# Fitting a minibinder to an AbiEii/AbiGii family nucleotidyl transferase

How can a small protein cover a greasy patch ringed by positive charge? This helical site, on a Bradyrhizobium nucleotidyl transferase of the AbiEii/AbiGii toxin family, sets methionine, leucine and phenylalanine among lysines and arginines. Burying hydrophobic surface is favorable, but stripping water from nearby charges is costly unless they find partners.

Target sequence: MRFKSEQHFRMADRLSCQSINELNPKKRERLEAMARVFRRLAVNAYMATDADMKRREWSKFNVDTTLIGLIDPPSPWDSLEEWQAYAAELDEMPPSKLVRPLLERAEETIVRKKLGLL

Starting minibinder, 93 residues: NKDFKITEEQFKQFLDLMKKLFKKFADIIGEDLDVDDEELEYLVKAVVQALEIGDYDELFELLNIYFPPKVAKEVADILVDFFNKVKEEQEKQ

Backbone model:
Amino acid sequence: MRFKSEQHFRMADRLSCQSINELNPKKRERLEAMARVFRRLAVNAYMATDADMKRREWSKFNVDTTLIGLIDPPSPWDSLEEWQAYAAELDEMPPSKLVRPLLERAEETIVRKKLGLL
Amino acid sequence: NKDFKITEEQFKQFLDLMKKLFKKFADIIGEDLDVDDEELEYLVKAVVQALEIGDYDELFELLNIYFPPKVAKEVADILVDFFNKVKEEQEKQ
């Protein structure tokens, strides 16, 4: 449901804010990691309601790579269509540990824009 | 086909279970994990959400923040088993 997805993004934002102010580096890392999980949960909740977004098999991305031609992401102010094109370009690259976080960020940005949060 | 949702009482049961698992692990390794009640509550919220969705990959990644991989797998199995028991109890009612 889109309401649950929005709640998860807001929880992730709260955890990220707390991590910035956290003086204990181990706790800061845990808070940042938990924020990432909430962002993934937000995207997954949204995808249950949007037939046009397809789940990726992330296990395929646990591969090291020696060649990187990274493309620059769009700005946060760029359109939904520009972010969707960016994700499509990343999907044309071989799956790898370097591509995975870029695709995850693109998914999260696309969902935030679809929800009107960006 | 009913949407299953954890009650507030069941959430407290998950919280108590997680406290016990953290205490047991801390005793085994001889270290205080330094996880306060607020952080633990956030963790249990994420755990319950992952279980309700059936996202076991995210459940494992979440637990692996706090536990080594083999321990995280064991904790995940305990949580899945407890979740299934909670679902069975609700379905009897």
């Amino acid at each position: 449901m889109r309401f649950k997805s929005e709640q998860h993004f807001r929880m992730a934002d709260r955890l990220s804010c707390q991590s910035i102010n956290e003086l204990n580096p181990k706790k800061r890392e845990r808070l940042e990691a938990m924020a990432r999980v909430f962002r993934r949960l937000a995207v997954n909740a949204y995808m249950a309601t949007d037939a046009d977004m397809k789940r990726r098999e992330w296990s395929k991305f646990n591969v090291d790579t020696t060649l990187i031609g990274l493309i620059d992401p769009p700005s946060p102010w760029d359109s939904l269509e520009e972010w969707q094109a960016y994700a499509a370009e990343l999907d044309e690259m071989p799956p790898s540990k370097l591509v995975r976080p870029l695709l995850e960020r693109a998914e999260e940005t696309i969902v935030r824009k679809k929800l009107g949060l960006l | 086909n009913k949407d299953f949702k954890i009650t507030e009482e069941q959430f407290k049961q998950f919280l108590d279970l997680m406290k016990k698992l953290f205490k047991k692990f801390a005793d085994i390794i001889g270290e205080d994990l330094d996880v306060d009640d607020e952080e633990l509550e956030y963790l249990v919220k994420a755990v319950v959400q992952a279980l309700e969705i059936g996202d076991y990959d995210e459940l494992f990644e979440l637990l692996n923040i706090y536990f080594p991989p083999k321990v995280a797998k064991e904790v995940a199995d305990i949580l899945v088993d407890f979740f299934n028991k909670v679902k069975e109890e609700q379905e009897k009612q």

All structures and binding outcomes here are computational predictions, not measurements. Each design is compared with its parent, the best design so far.

## Design 1: V35Y, D36R, L43I, E52D

Binder D36 and E52 form salt bridges with target K27 and K4, while V35 and L43 graze target R30 and M34. Could these replacements cost the binder some of its grip?

Prediction: Yes, the modelled grip loosens greatly. No reliable bound arrangement emerges. Placing arginine beside target K27 may turn attraction into repulsion, though no replacement can be singled out.

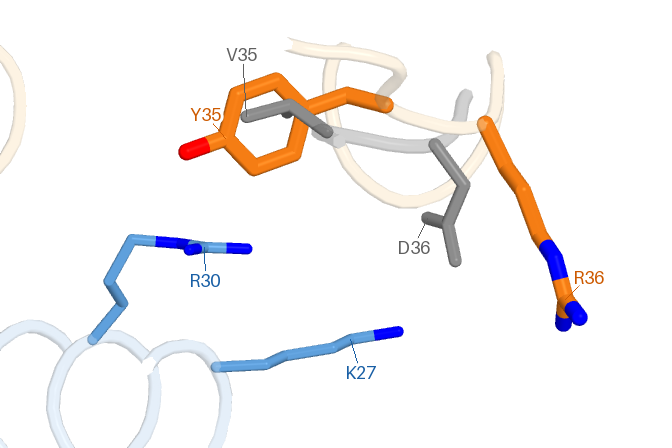
V35Y and D36R overlaid on the parent's pose near target K27 and R30, with old side chains gray, new ones orange and target residues blue. Here and below, any dashes link polar atoms that lie close in one sampled model; some don't hold up in repeat predictions, and the text doesn't count them.

## Design 2: K5E

Binder K5 sits in a loop without a lasting target contact. Would the K5E variant outcompete the parent?

Prediction: Yes, plausibly it would. E5 brushes target K4, and binder I53 now rests against target A45. The charge reversal may suit this positive surface, though the direct contact is slim. K5E is carried forward.

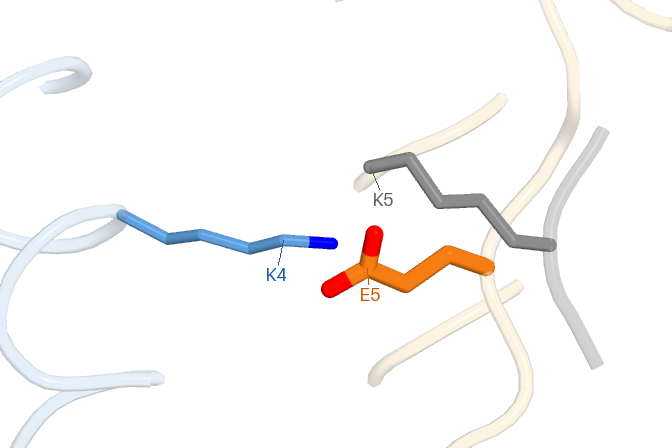
K5E beside target K4.

## Design 3: E39F, Y42V, Q49S, D55Q

On binder helix 2, E39 pairs with target R30, and Y42 covers target M11, R14, L15 and M34 while hydrogen bonding to Q18. Binder Q49 and D55 hydrogen bond to target H8 and N44. Would these replacements make the binder better?

Prediction: Probably not; it looks far worse. S49 and Q55 keep those hydrogen bonds, but F39 trades the salt bridge for target L31 and M34, and V42 reaches only target M11 and F38. The lost charge pair and missing ring at 42 are plausible causes.

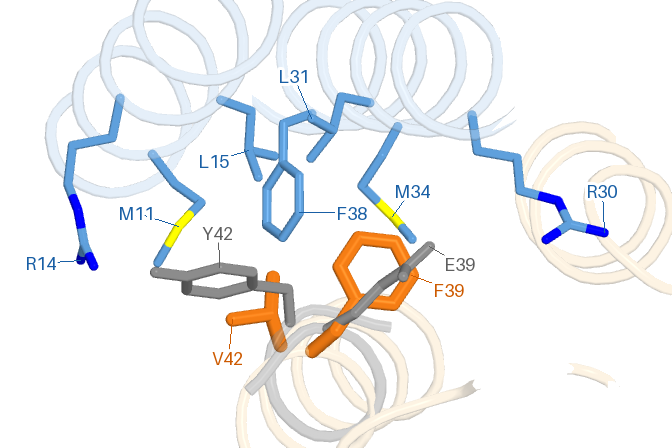
Y42V and E39F among target M11, L31, M34 and F38.

## Design 4: Y42E, E58P, L62N, Y66I

Binder Y42 covers the patch around target M11. On binder helix 3, E58 leans on target R40, L62 on target V37, and Y66 on target R30 and M34. Could these replacements weaken the grip?

Prediction: Yes, the computed grip is much weaker. The binder sits differently: E42 and P58 find no steady partner, N62 skims target V37, and I66 meets target A33. Polar groups probably suit the greasy surface poorly, and proline may disturb the helix.

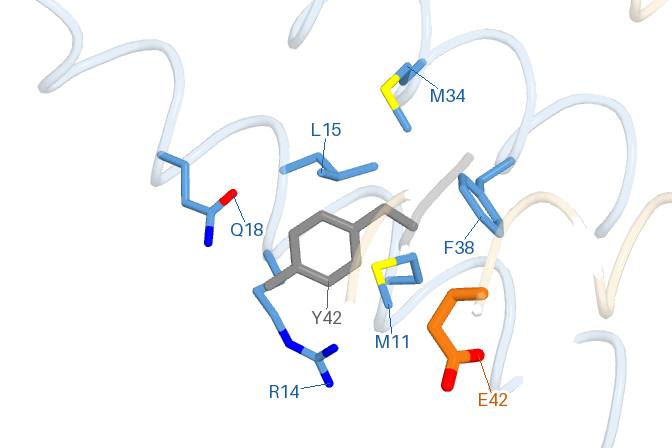
Y42E with target M11, R14, L15, Q18 and M34.

## Design 5: E39L, L43S, E52R, I53E

Along binder helix 2, E39 and E52 pair with target R30 and K4, L43 grazes target M34, and I53 touches target A45. Would this variant outcompete the parent?

Prediction: No, plausibly it would lose by a wide margin. The binder shifts, setting L39 against target M11, L15, M34 and F38. S43 brushes target F38, while R52 and E53 lack stable partners. Losing the salt bridges may remove what keeps the helix aligned.

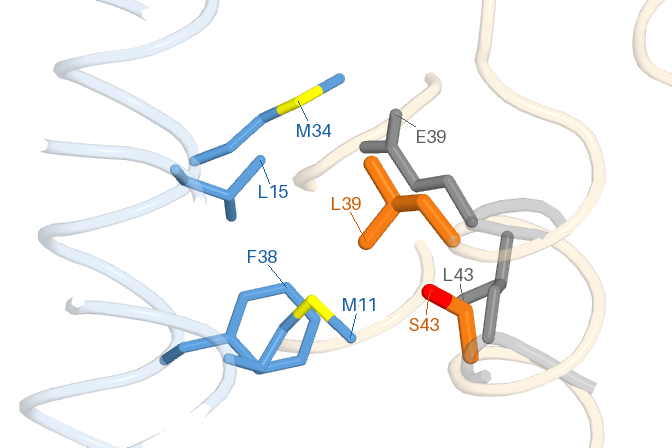
E39L and L43S near target M11, L15, M34 and F38, with the parent overlaid on the new pose.

## Design 6: E39D

Binder E39 forms a salt bridge with target R30; aspartate carries the same charge on a chain one carbon shorter. Would E39D make the binder better?

Prediction: Probably not; it looks much worse. D39 lies against target K27 and loses the bridge. New contacts from binder E38 to target Q18, and from binder D55 and E58 to target L41, do not compensate. Reach apparently matters here as well as charge.

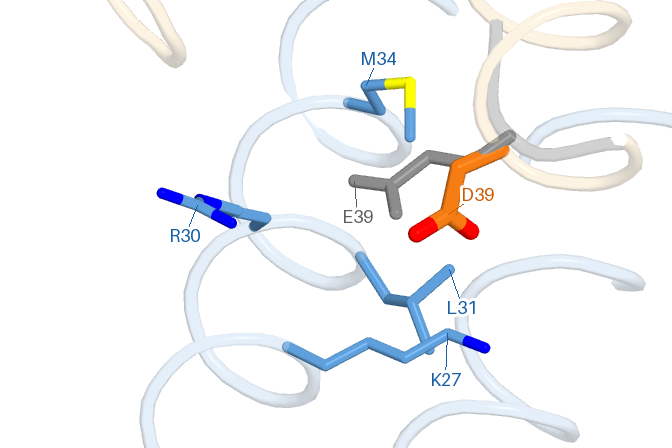
E39D with target K27, R30, L31 and M34.

## Design 7: A46M, D55W, L62W, Y66R

Binder A46 sits against target F38, D55 hydrogen bonds to target N44, L62 touches target V37, and Y66 covers target R30 and M34. Could these replacements cost the binder some grip?

Prediction: Yes, the expected grip loosens sharply. The binder cannot be placed with confidence. Larger side chains may crowd the interface, and R66 could repel target R30.

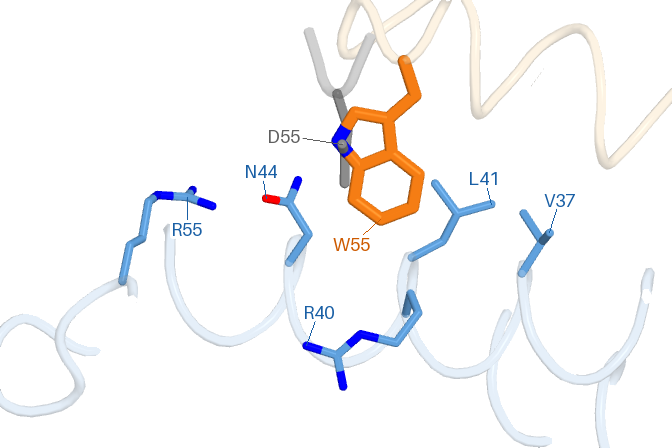
D55W with target V37, R40, L41 and N44.

## Design 8: Y66M

Binder Y66, on helix 3, lies against target R30 and M34. Would the Y66M variant outcompete the parent?

Prediction: No, plausibly it would lose heavily. M66 retains target R30 but not M34, and binder Y42 loses its hydrogen bond to target Q18. These losses need not explain so large a drop; a rigid ring may simply support the arginine better than a flexible chain does.

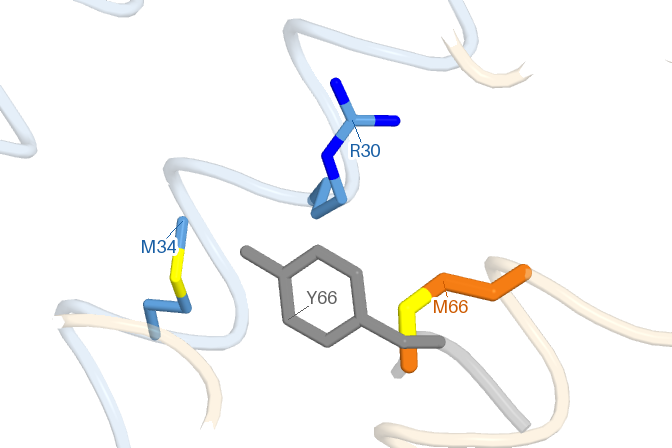
Y66M beside target R30 and M34.

## Design 9: L43Y

Binder L43, on helix 2, makes only glancing contact with target M34. Would L43Y improve the binder?

Prediction: Probably not; it looks far worse. Y43 settles against target M34 and binder E58 gains target L41, while binder I53 leaves target A45. The contacts do not explain the loss well; the larger ring may disturb the binder's own packing.

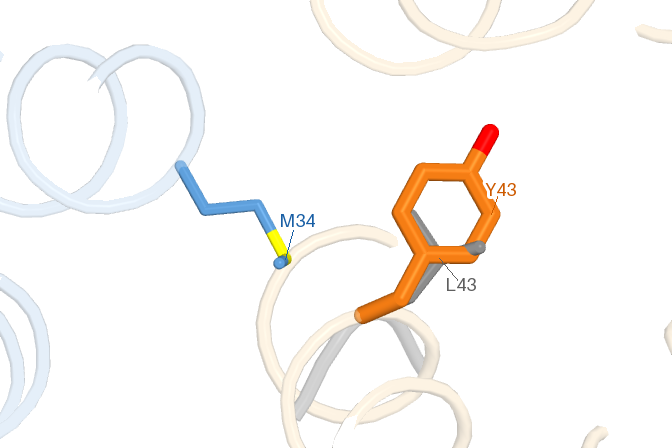
L43Y beside target M34.

## Design 10: V35I, Y42F, I53D, E74K

Binder V35 grazes target R30, Y42 hydrogen bonds to target Q18 from the greasy patch, and I53 touches target A45. Binder E74, on helix 4, has no regular target partner. Could these replacements loosen the grip?

Prediction: No, the modelled grip tightens. D53 forms a salt bridge with target K4 and a hydrogen bond with H8, while F42 covers target M11, R14, L15, Q18 and M34. I35 and K74 add no contacts. Binder A50 and D55 gain target L41, although Q49 loses its hydrogen bond to target H8, Y66 leaves target M34, and binder K45 approaches the like-charged target R14. The new charge pair and retained ring may underlie the gain, but neither is tested alone. All four replacements are carried forward.

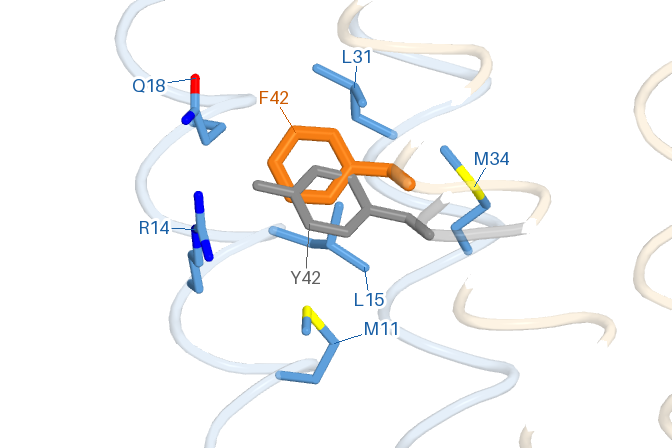
Y42F among target M11, R14, L15, Q18 and M34.

## Design 11: I6V, K45M, Q49N, P69A

On binder helix 2, K45 lies near target R14, and Q49 rests on target H8 and F38. Binder I6 and P69 make no lasting target contact. Would this variant outcompete the parent?

Prediction: Yes, plausibly it would. M45 lightly touches target M11 and F38, N49 keeps the glutamine's partners, and V6 and A69 remain unengaged. Relief of repulsion from target R14 is a reasonable guess, though the other replacements could contribute. This design becomes the parent.

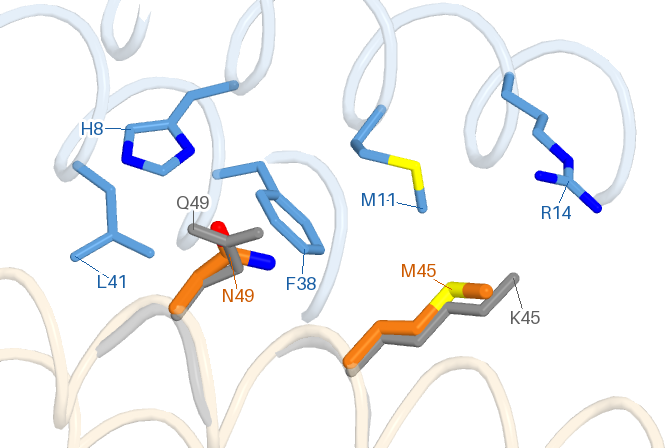
Q49N and K45M with target H8, M11, R14 and F38.

## Design 12: D3N, N49D, D53L, I65H

Binder D3 hydrogen bonds to target Q7, N49 touches target H8 and F38, D53 engages target K4 and H8, and I65 covers target R30, A33 and M34. Would these replacements make the binder better?

Prediction: Probably not; it looks worse. N3 disengages, H65 keeps only target A33, and L53 turns to target L41 and A45. Salt bridges form from D49 to target K4 and from binder E38 to target R14, but lost hydrogen bonds and thinner packing at 65 may outweigh them.

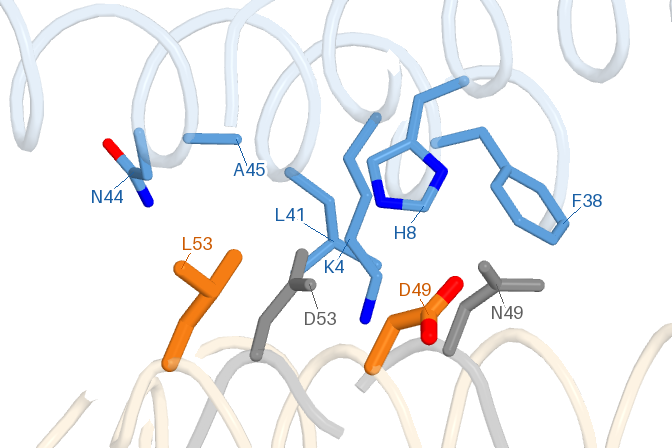
D53L and N49D with target K4, H8, L41 and A45.

## Design 13: D36N, E38M, E39G, I65L

Binder D36 and E39 pair with target K27 and R30, E38 skims target Q18 and K27, and I65 rests on target R30, A33 and M34. Could these replacements cost the binder some grip?

Prediction: Yes, the computed grip loosens greatly. No dependable complex emerges. Removing three acids probably spoils the charge match, and glycine may weaken helix 2. The effect of I65L cannot be separated out.

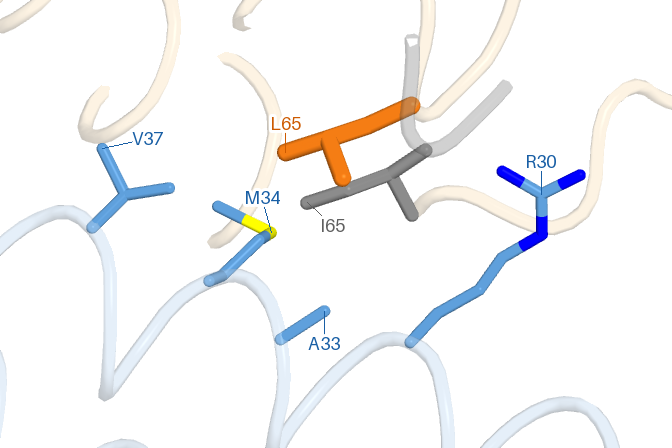
I65L with target R30, A33, M34 and V37.

## Design 14: D36F, E39I, A46G, E58D

Binder D36 and E39 bridge to target K27 and R30, A46 meets target F38, and E58 lies along target R40 and L41. Would this variant outcompete the parent?

Prediction: No, plausibly it would fall far behind. F36 and G46 make only faint contacts, I39 moves to target L31, and binder F42 loses target Q18 and M34. D58 gains a salt bridge to target R40 and a hydrogen bond to N44, and binder E61 also pairs with that arginine. These gains seemingly cannot replace the original bridges and central packing.

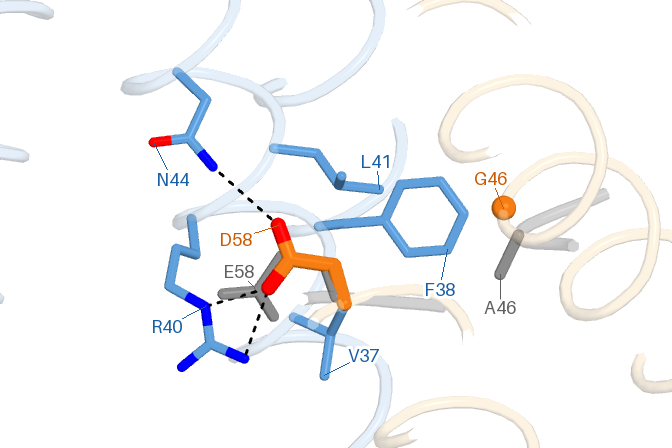
E58D and A46G with target F38, R40, L41 and N44.

## Design 15: D3T, D53Y, E58W, Y66R

Binder D3 bonds to target Q7, and D53 to target K4 and H8. Binder E58 leans on target R40 and L41, and Y66 on target R30. Would these replacements improve the binder?

Prediction: Probably not; it looks much worse. Its position on the target becomes uncertain. Losing acids while adding arginine and bulky rings likely mismatches both charge and shape.

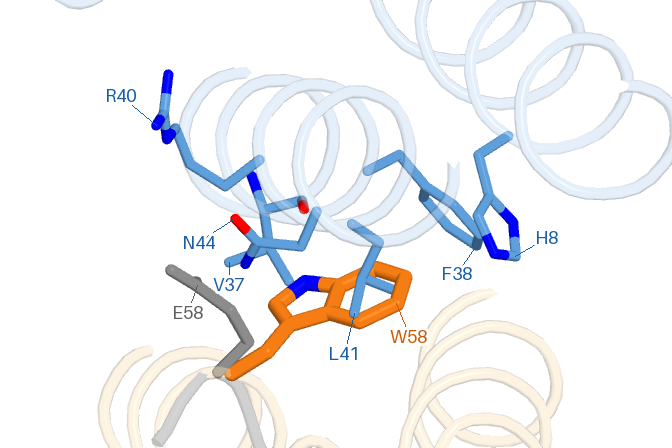
E58W overlaid on the parent's pose near target V37, R40, L41 and N44.

## Design 16: E38D

Binder E38, on helix 2, only brushes target Q18 and K27. Could E38D weaken the grip?

Prediction: No, the expected grip stays about as before. D38 gains a salt bridge to target K27, while binder D3 loses its bond to target Q7. These changes may cancel, or the bridge may add little because binder D36 already pairs with that lysine. The parent is retained.

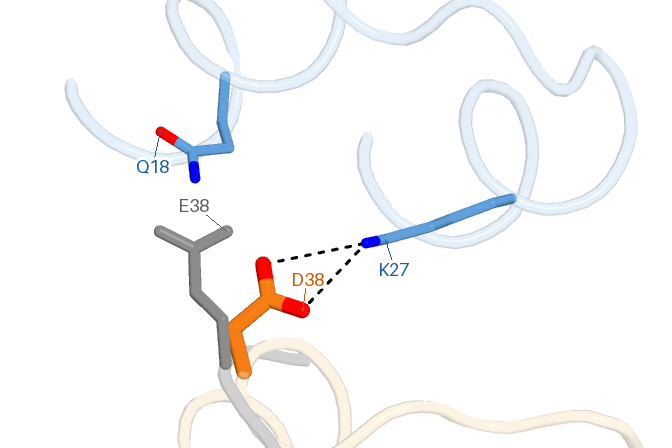
E38D beside target Q18 and K27.

## Design 17: E38S

Serine removes the charge from binder E38, which lies at the fringe of target Q18 and K27. Would the E38S variant outcompete the parent?

Prediction: Plausibly not; they look evenly matched. S38 has no persistent target contact, suggesting that this position contributes little. The parent is retained.

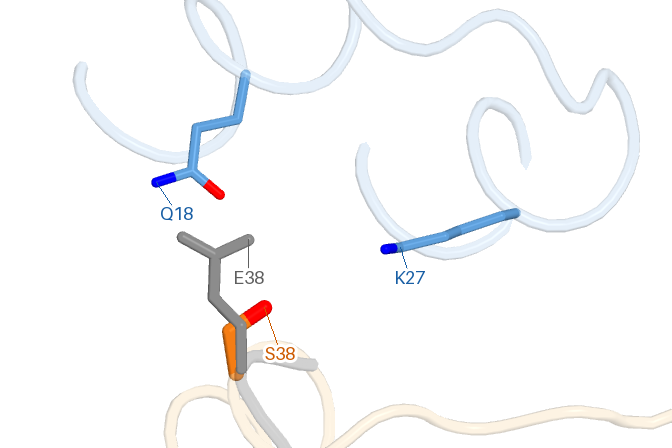
E38S beside target Q18 and K27.

## What this target wants from a binder

Design 11 is the best overall, with a confidently modelled interface and far better predicted binding than the start. It carries K5E, I6V, V35I, Y42F, K45M, Q49N, I53D, P69A and E74K.

Final sequence: NKDFEVTEEQFKQFLDLMKKLFKKFADIIGEDLDIDDEELEFLVMAVVNALEDGDYDELFELLNIYFPAKVAKKVADILVDFFNKVKEEQEKQ

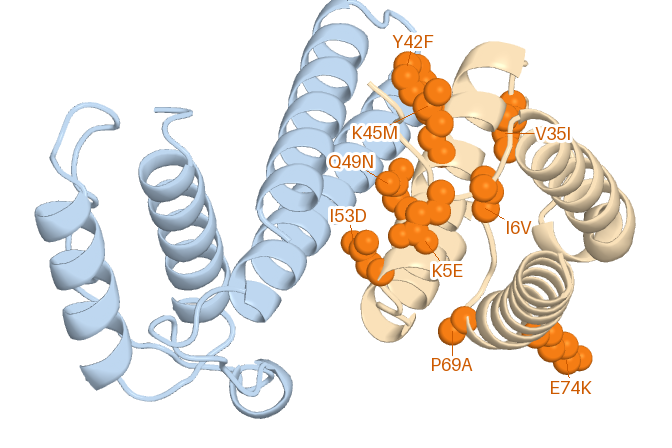
The final complex, with the target pale blue, the binder pale orange and side chains that differ from the start as orange spheres.

The predictions favor a closely fitted hydrophobic center. Binder helix 2 supplies an aromatic ring at 42, with no hydroxyl required, over target M11, L15 and M34, and small alanines at 46 and 50 against target F38 and L41. Helix 3 adds L62 and I65 over target A33, M34 and V37, and Y66 against target R30.

Around that center, they favor acids facing positive charges: binder D36 at target K27, E39 at target R30, and E52 and D53 at target K4. Single replacements give the clearest support for glutamate at binder positions 5 and 39, leucine at 43 and tyrosine at 66. Support for D53 and a neutral residue at 45 comes only from grouped replacements, while position 38 tolerates aspartate or serine.

The predictions disfavor shortening or neutralizing binder E39, removing the rings at 42 or 66, adding bulk at 43, 46 or 62, and placing positive side chains opposite the target's lysines and arginines.